# Shaping a nanobody against an ASCH domain

An arginine sat in a loop of the target, an ASCH domain-containing protein from Actinomycetes, where the starting nanobody met it with both acidic side chains and backbone. Every structure and binding effect described here was computed, and none was measured.

Target sequence: MTFDSQKPPQSAVRVMHLRRPYLDLVASGAKTVEVRVTYPNRRDLAPGQLIRFQAEGAHVLTRVTRVSRYASFEEMLDHEDVAAISGVPESREELLTAIRSIYDETKESLGVITLEVHVVTSES

Starting nanobody: QVQLQESGGGLVQAGGSLRLSCAASGRTFGVRLVGWFRQAPGKEREFVAAVIVGGDNTYNADSVKGRFTISRDNAKNTVSLQMNSLKPEDTAVYYCAADSNMFDDSGPWQYWGQGTQVTVSS

Structure prediction before any mutation:
Amino acid sequence: MTFDSQKPPQSAVRVMHLRRPYLDLVASGAKTVEVRVTYPNRRDLAPGQLIRFQAEGAHVLTRVTRVSRYASFEEMLDHEDVAAISGVPESREELLTAIRSIYDETKESLGVITLEVHVVTSES
Amino acid sequence: QVQLQESGGGLVQAGGSLRLSCAASGRTFGVRLVGWFRQAPGKEREFVAAVIVGGDNTYNADSVKGRFTISRDNAKNTVSLQMNSLKPEDTAVYYCAADSNMFDDSGPWQYWGQGTQVTVSS
């Protein structure tokens, strides 16, 4: 008799794309928080979700350990560690400026979601 | 809003070295990545190397790993590509590029230079 619990059927692994340098920071553990706007298909993200980050020539499998939701990027940065998001030392203002160069006010108004992730290894 | 200017290209013999530079100007606050791409005749543009602004993290394509080194000048908004052990297949136009998008891989990088020719003779 084994006590291995069979995992119940789960949603498929979700794929998210990153520029290769940021994928490598996720793989190393330097970047642990991913930021996105809350498009409708992201409203059901929850802890335990598997996410495969992909870039040119590489991928990293992760598991979501925390999901947080905010009304704006400024509110998000009041509660999140800049270094965990970017994977490098930088100022809040540099990060906010970069984010807002990607997402305009209309996109920001959809809401902001953060995913804390940990790399899934084949060995425990 | 960001202007990129490459320099340092030219003709070099196989086994030789060149150093490319990229100067960034304009509204560079918020730029997250600076890097190099190259395009050989008849081929698609390919990634060569990148550095994350604000850190020492650098990334190289497998085809140039061990031969090319990207670096950032702490004093100025410049990024350099040291190219050693050059081969004829490194012949290409080299483009500096910059990008602010770290959250979503949604297309080409935002800013591009005009390119500089590197020709490696056998």

That arginine was R19. Numbering runs sequentially along each chain, with no antibody scheme. Every mutation was made in the nanobody, and each variant was compared with the running best.

## 1. G30S

For G30S, predicted binding was steady. The CDR1 glycine had skimmed the target's E94, T97 and A98, and serine only brushed target S101. This peripheral position apparently had little use for a small polar group, and glycine stayed.

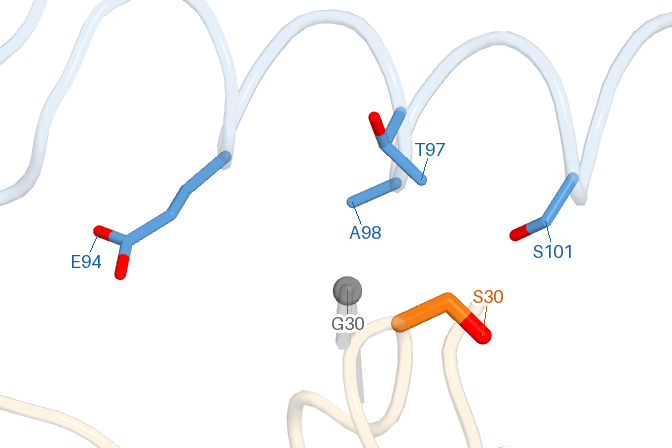
G30S beside target E94, T97, A98 and S101, with the old side chain gray, the new one orange and target residues blue. Here and below, any dashes link polar atoms that lie close in one sampled model; some don't hold up in repeat predictions, and the text doesn't count them.

## 2. R32Q

The computed call for R32Q was that binding stayed flat. In CDR1, glutamine exchanged a salt bridge with target E90 for hydrogen bonds to E90 and Y22, still resting on A98. Neutral polar contacts could apparently stand in for the charge. The mutation was not kept.

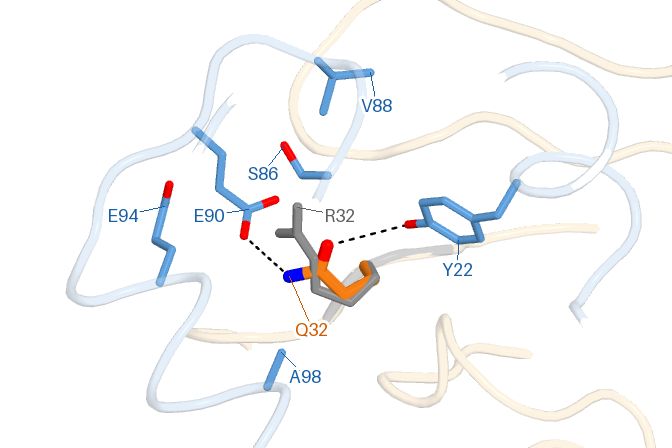
R32Q with target Y22, E90, E94 and A98.

## 3. R32K

R32K, placed in the running best, shifted predicted binding favorably. Lysine preserved the salt bridge to target E90 and the contact with A98, while also lying against Y22 and L95. Its slimmer tip may have fitted better than arginine's broad guanidinium. It was carried forward.

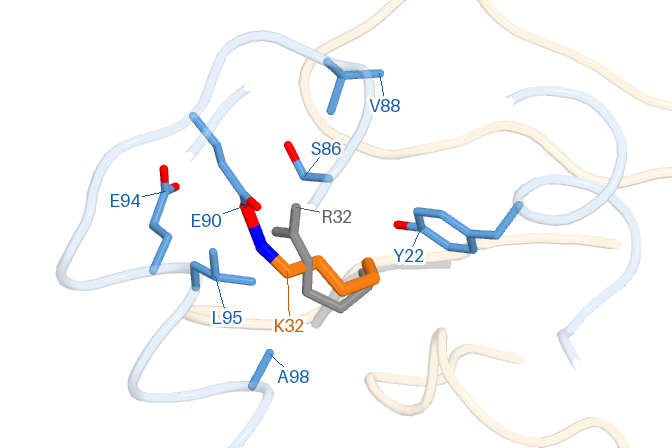
R32K with target Y22, E90, L95 and A98.

## 4. S100A

When S100A was introduced, the modelled complex was about as tight as before. Both side chains sat against target A98, suggesting that this CDR3 hydroxyl contributed little at this stage. Serine stayed.

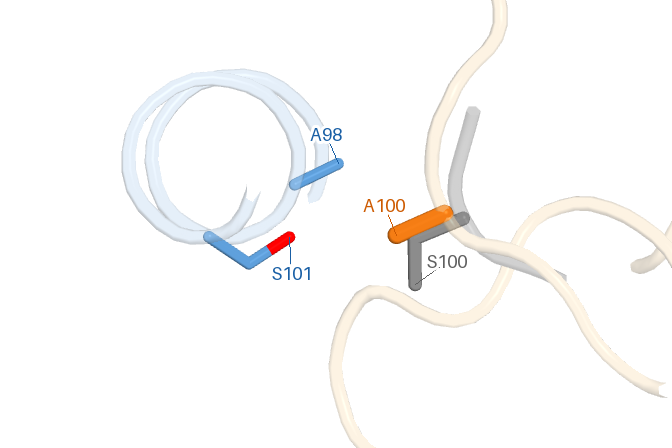
S100A with target A98 and S101.

## 5. Y59D

Put simply, Y59D was predicted to leave the nanobody sticking much as before. The CDR2 tyrosine had leaned on target R20 and hydrogen-bonded to it; aspartate touched R20 and P21 but formed no salt bridge. Nanobody G107 and P108 lost backbone hydrogen bonds to target R19 without evident net cost. Tyrosine was retained.

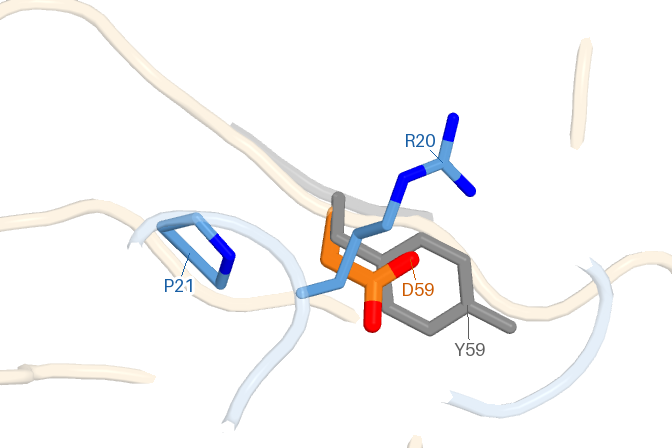
Y59D near target R20 and P21, with the old binder laid onto the new pose.

## 6. P108W

For P108W, predicted binding was much lower. The CDR3 proline had made a backbone hydrogen bond to target R19, but the variant could not be placed reliably, leaving no new contacts to read. Proline's rigidity may have shaped the loop, or tryptophan may have been too large. Proline stayed.

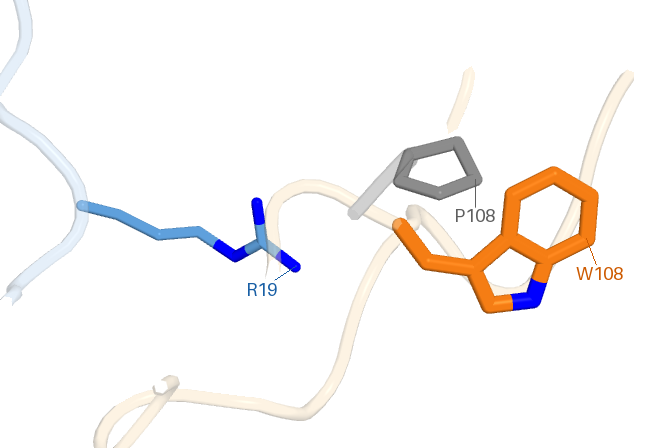
P108W beside target R19.

## 7. I52T

The call for I52T was a steep fall in predicted binding. This CDR2 isoleucine had nestled among target P21, Y22, L25 and V88, and with threonine no dependable binding arrangement emerged. A shorter, polar side chain probably served that hydrophobic patch poorly. Isoleucine stayed.

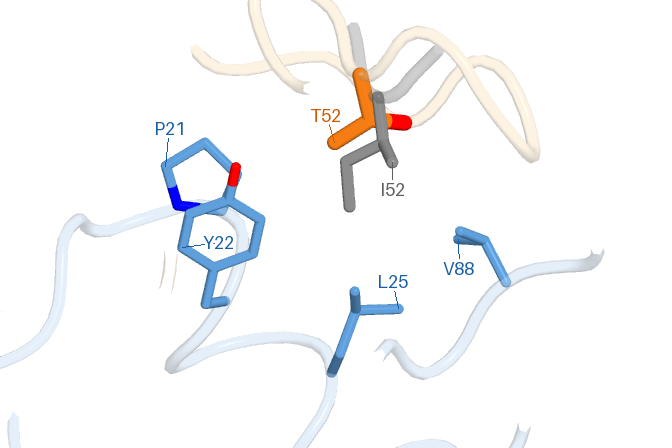
I52T with target P21, Y22, L25 and V88.

## 8. G54R

Placed in the running best, G54R moved computed binding in a favorable direction. The CDR2 glycine had only grazed target V88 and P89. Arginine lay along V88 and E90 and formed a salt bridge with E94, plausibly supplying the reach and charge this acidic patch suited. It joined K32 in the running best.

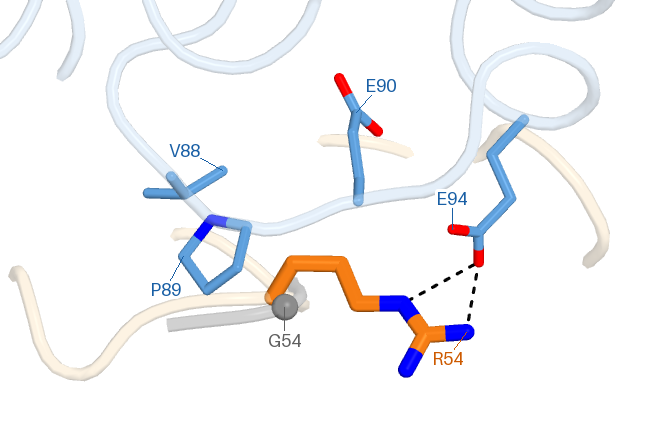
G54R with target V88, P89, E90 and E94.

## 9. G30D

With G30D introduced, the modelled complex was far weaker. Aspartate made only glancing contact with target T97, A98 and S101, while nanobody K32 and S100 lost packing and N101 lost a backbone hydrogen bond. Contacts gained by nanobody F103 and D105 did not compensate. Since serine had been tolerated, negative charge near target E94 was a possible cause. Glycine remained.

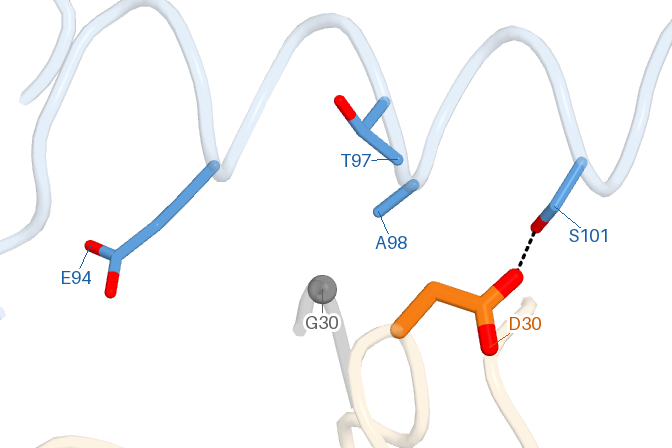
G30D with target E94, T97, A98 and S101.

## 10. K32M, D99M and D104S

Together, K32M, D99M and D104S were predicted to make the nanobody stick far less tightly. M32 held no stable contact, forfeiting the salt bridge to target E90. In CDR3, M99 touched target R19 without the former salt bridge, and S104 lost a backbone hydrogen bond to it. The pose shifted, and nanobody F29 left its helix contacts. Lost charge pairing was a plausible cause, but no single mutation could be blamed, and none was kept.

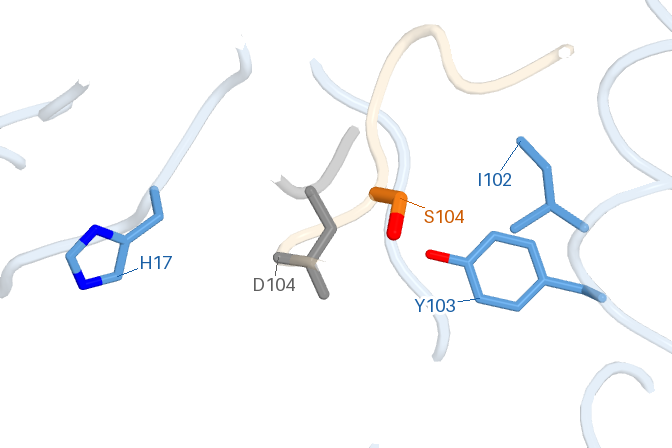
D104S with target H17, I102 and Y103.

## 11. M102W

For M102W, predicted binding was higher. The CDR3 methionine had touched target Y22, I85 and S86. Tryptophan settled against Y22, L95, I99 and I102, hydrogen-bonded to E34 and paired backbone to backbone with R19. The neighbouring nanobody F103 gave up target V35 and I99 and gained L18. A large ring with a hydrogen-bond donor seemed to suit this mostly hydrophobic pocket, and it was carried forward.

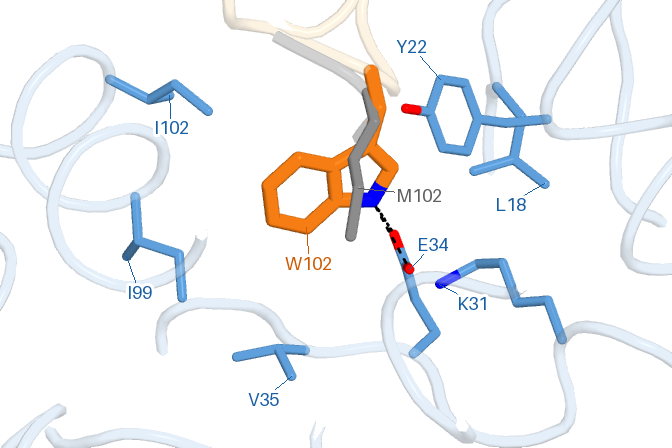
M102W with target Y22, E34, I99 and I102.

## 12. G55F

The computed call for G55F was that binding fell sharply. Glycine had scarcely reached target V88, whereas phenylalanine pressed on V88 and P89. However, nanobody I52 lost target L25 and V88, and R54 lost its packing on E90. Despite gains elsewhere, the bulky ring probably displaced more useful CDR2 contacts. Glycine stayed.

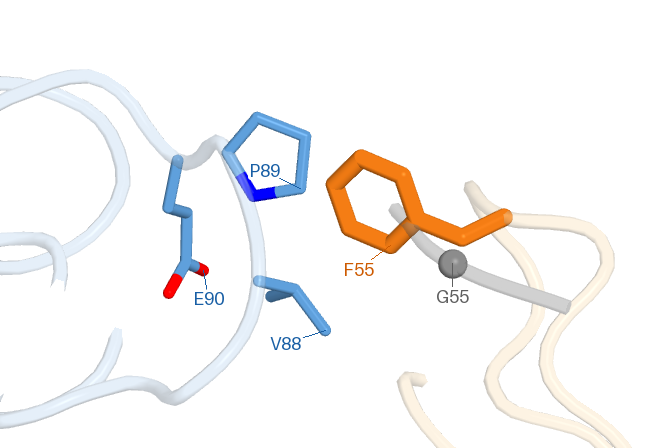
G55F with target V88, P89 and E90.

## 13. F103E

In the running best, F103E shifted predicted binding unfavorably. The CDR3 phenylalanine had rested against target L18, R36, I102 and Y103. Glutamate gained a salt bridge to R36 and a hydrogen bond to Y103, but lost L18 and approached the like-charged E34. Repulsion and reduced hydrophobic cover likely outweighed the new bonds, and phenylalanine stayed.

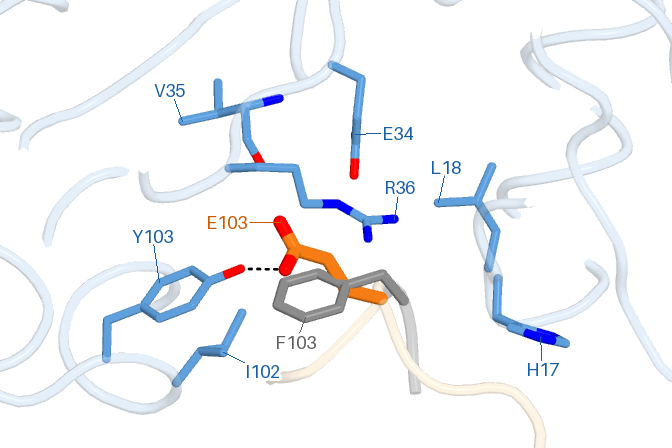
F103E with target L18, E34, R36, I102 and Y103.

## 14. K32R

When K32R was introduced, the modelled complex became much weaker. Arginine kept lysine's contacts with target Y22, E90 and A98 and added a hydrogen bond to Y22, while nanobody W102 traded target L95 for V35. The direction agreed with the earlier preference for lysine, but these contacts did not explain the size of the drop. Lysine stayed.

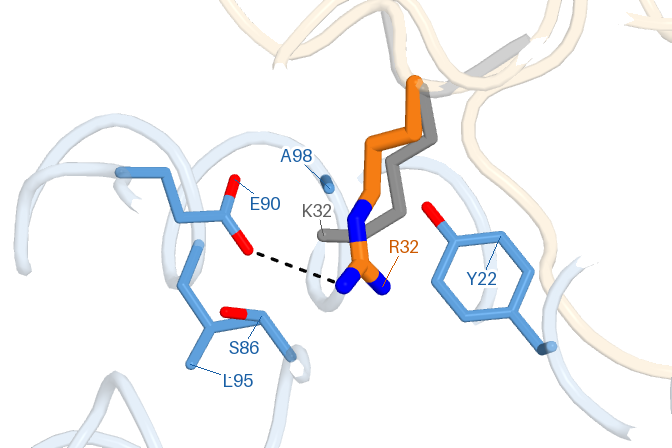
K32R with target Y22, E90, L95 and A98.

## 15. F29L, K32Q and D105L

Put simply, F29L, K32Q and D105L together were predicted to make the nanobody stick more tightly. L29 kept phenylalanine's contacts with target E93, E94 and T97. Q32 replaced the salt bridge with hydrogen bonds to target Y22 and E90. Where D105 had touched target H17, leucine also reached R19 and A55. Nanobody N57, Y59 and S100 gained contacts too. Broader packing may have helped, though no mutation could be credited alone. All three were carried forward.

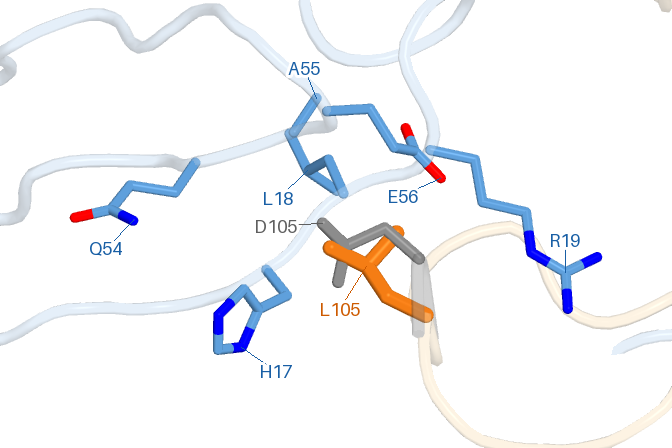
D105L with target H17, R19 and A55.

## 16. L29I, N57Q and W109F

For L29I, N57Q and W109F combined, predicted binding was far lower. I29 kept target E93 and E94 but lost T97. In CDR2, Q57 added target P21 and D24 to its L25 contact, and in CDR3, F109 touched target R19 as tryptophan had. These modest differences did not account for the fall, and none of the mutations was kept.

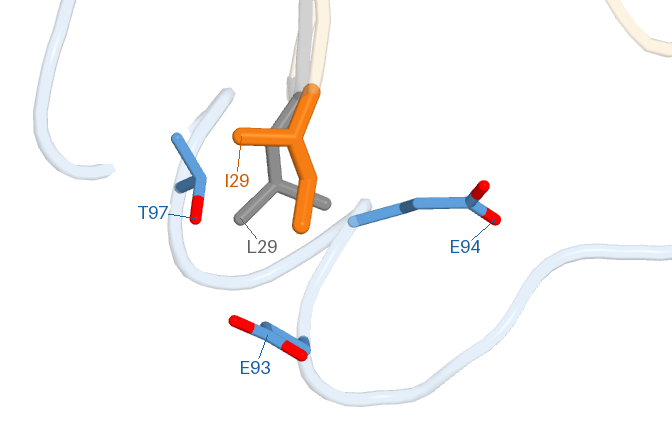
L29I with target E93, E94 and T97.

## What the predictions favor

The best design overall was variant 15, carrying F29L, R32Q, G54R, M102W and D105L relative to the start. It was predicted to bind far better than the starting nanobody, with a confidently modelled interface.

Final nanobody: QVQLQESGGGLVQAGGSLRLSCAASGRTLGVQLVGWFRQAPGKEREFVAAVIVRGDNTYNADSVKGRFTISRDNAKNTVSLQMNSLKPEDTAVYYCAADSNWFDLSGPWQYWGQGTQVTVSS

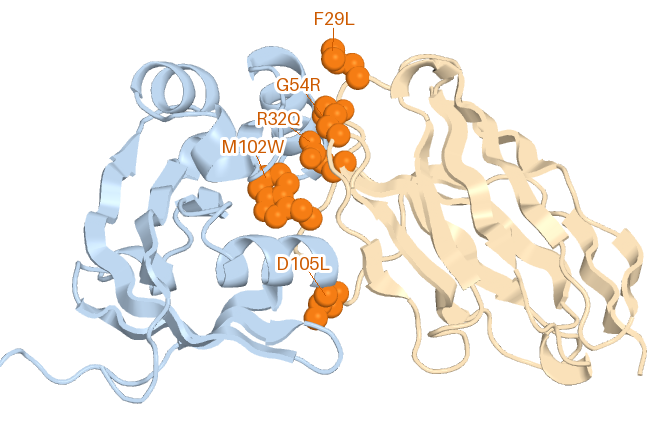
The final complex, with the target pale blue, the binder pale orange and side chains that differ from the start as orange spheres.

The predictions favored hydrophobic anchors: nanobody I52 on the target patch around Y22 and L25, W102 reaching L95, I99 and E34, and aromatic F103 against L18 and I102. Target R19 was held by the nanobody's D99 salt bridge, CDR3 backbone hydrogen bonds and packing from L33, L105 and W109, though their separate contributions were not isolated. The target's acidic E90 and E94 suited arginine at nanobody position 54, with lysine or, in the final combination, glutamine at 32.

On the nanobody, the predictions argued against acids at 30 and 103, a small polar residue at 52, bulky rings at 55 and 108, and a return to arginine at 32. Added contacts were no guarantee of stronger predicted binding, especially when they came at the expense of an anchor.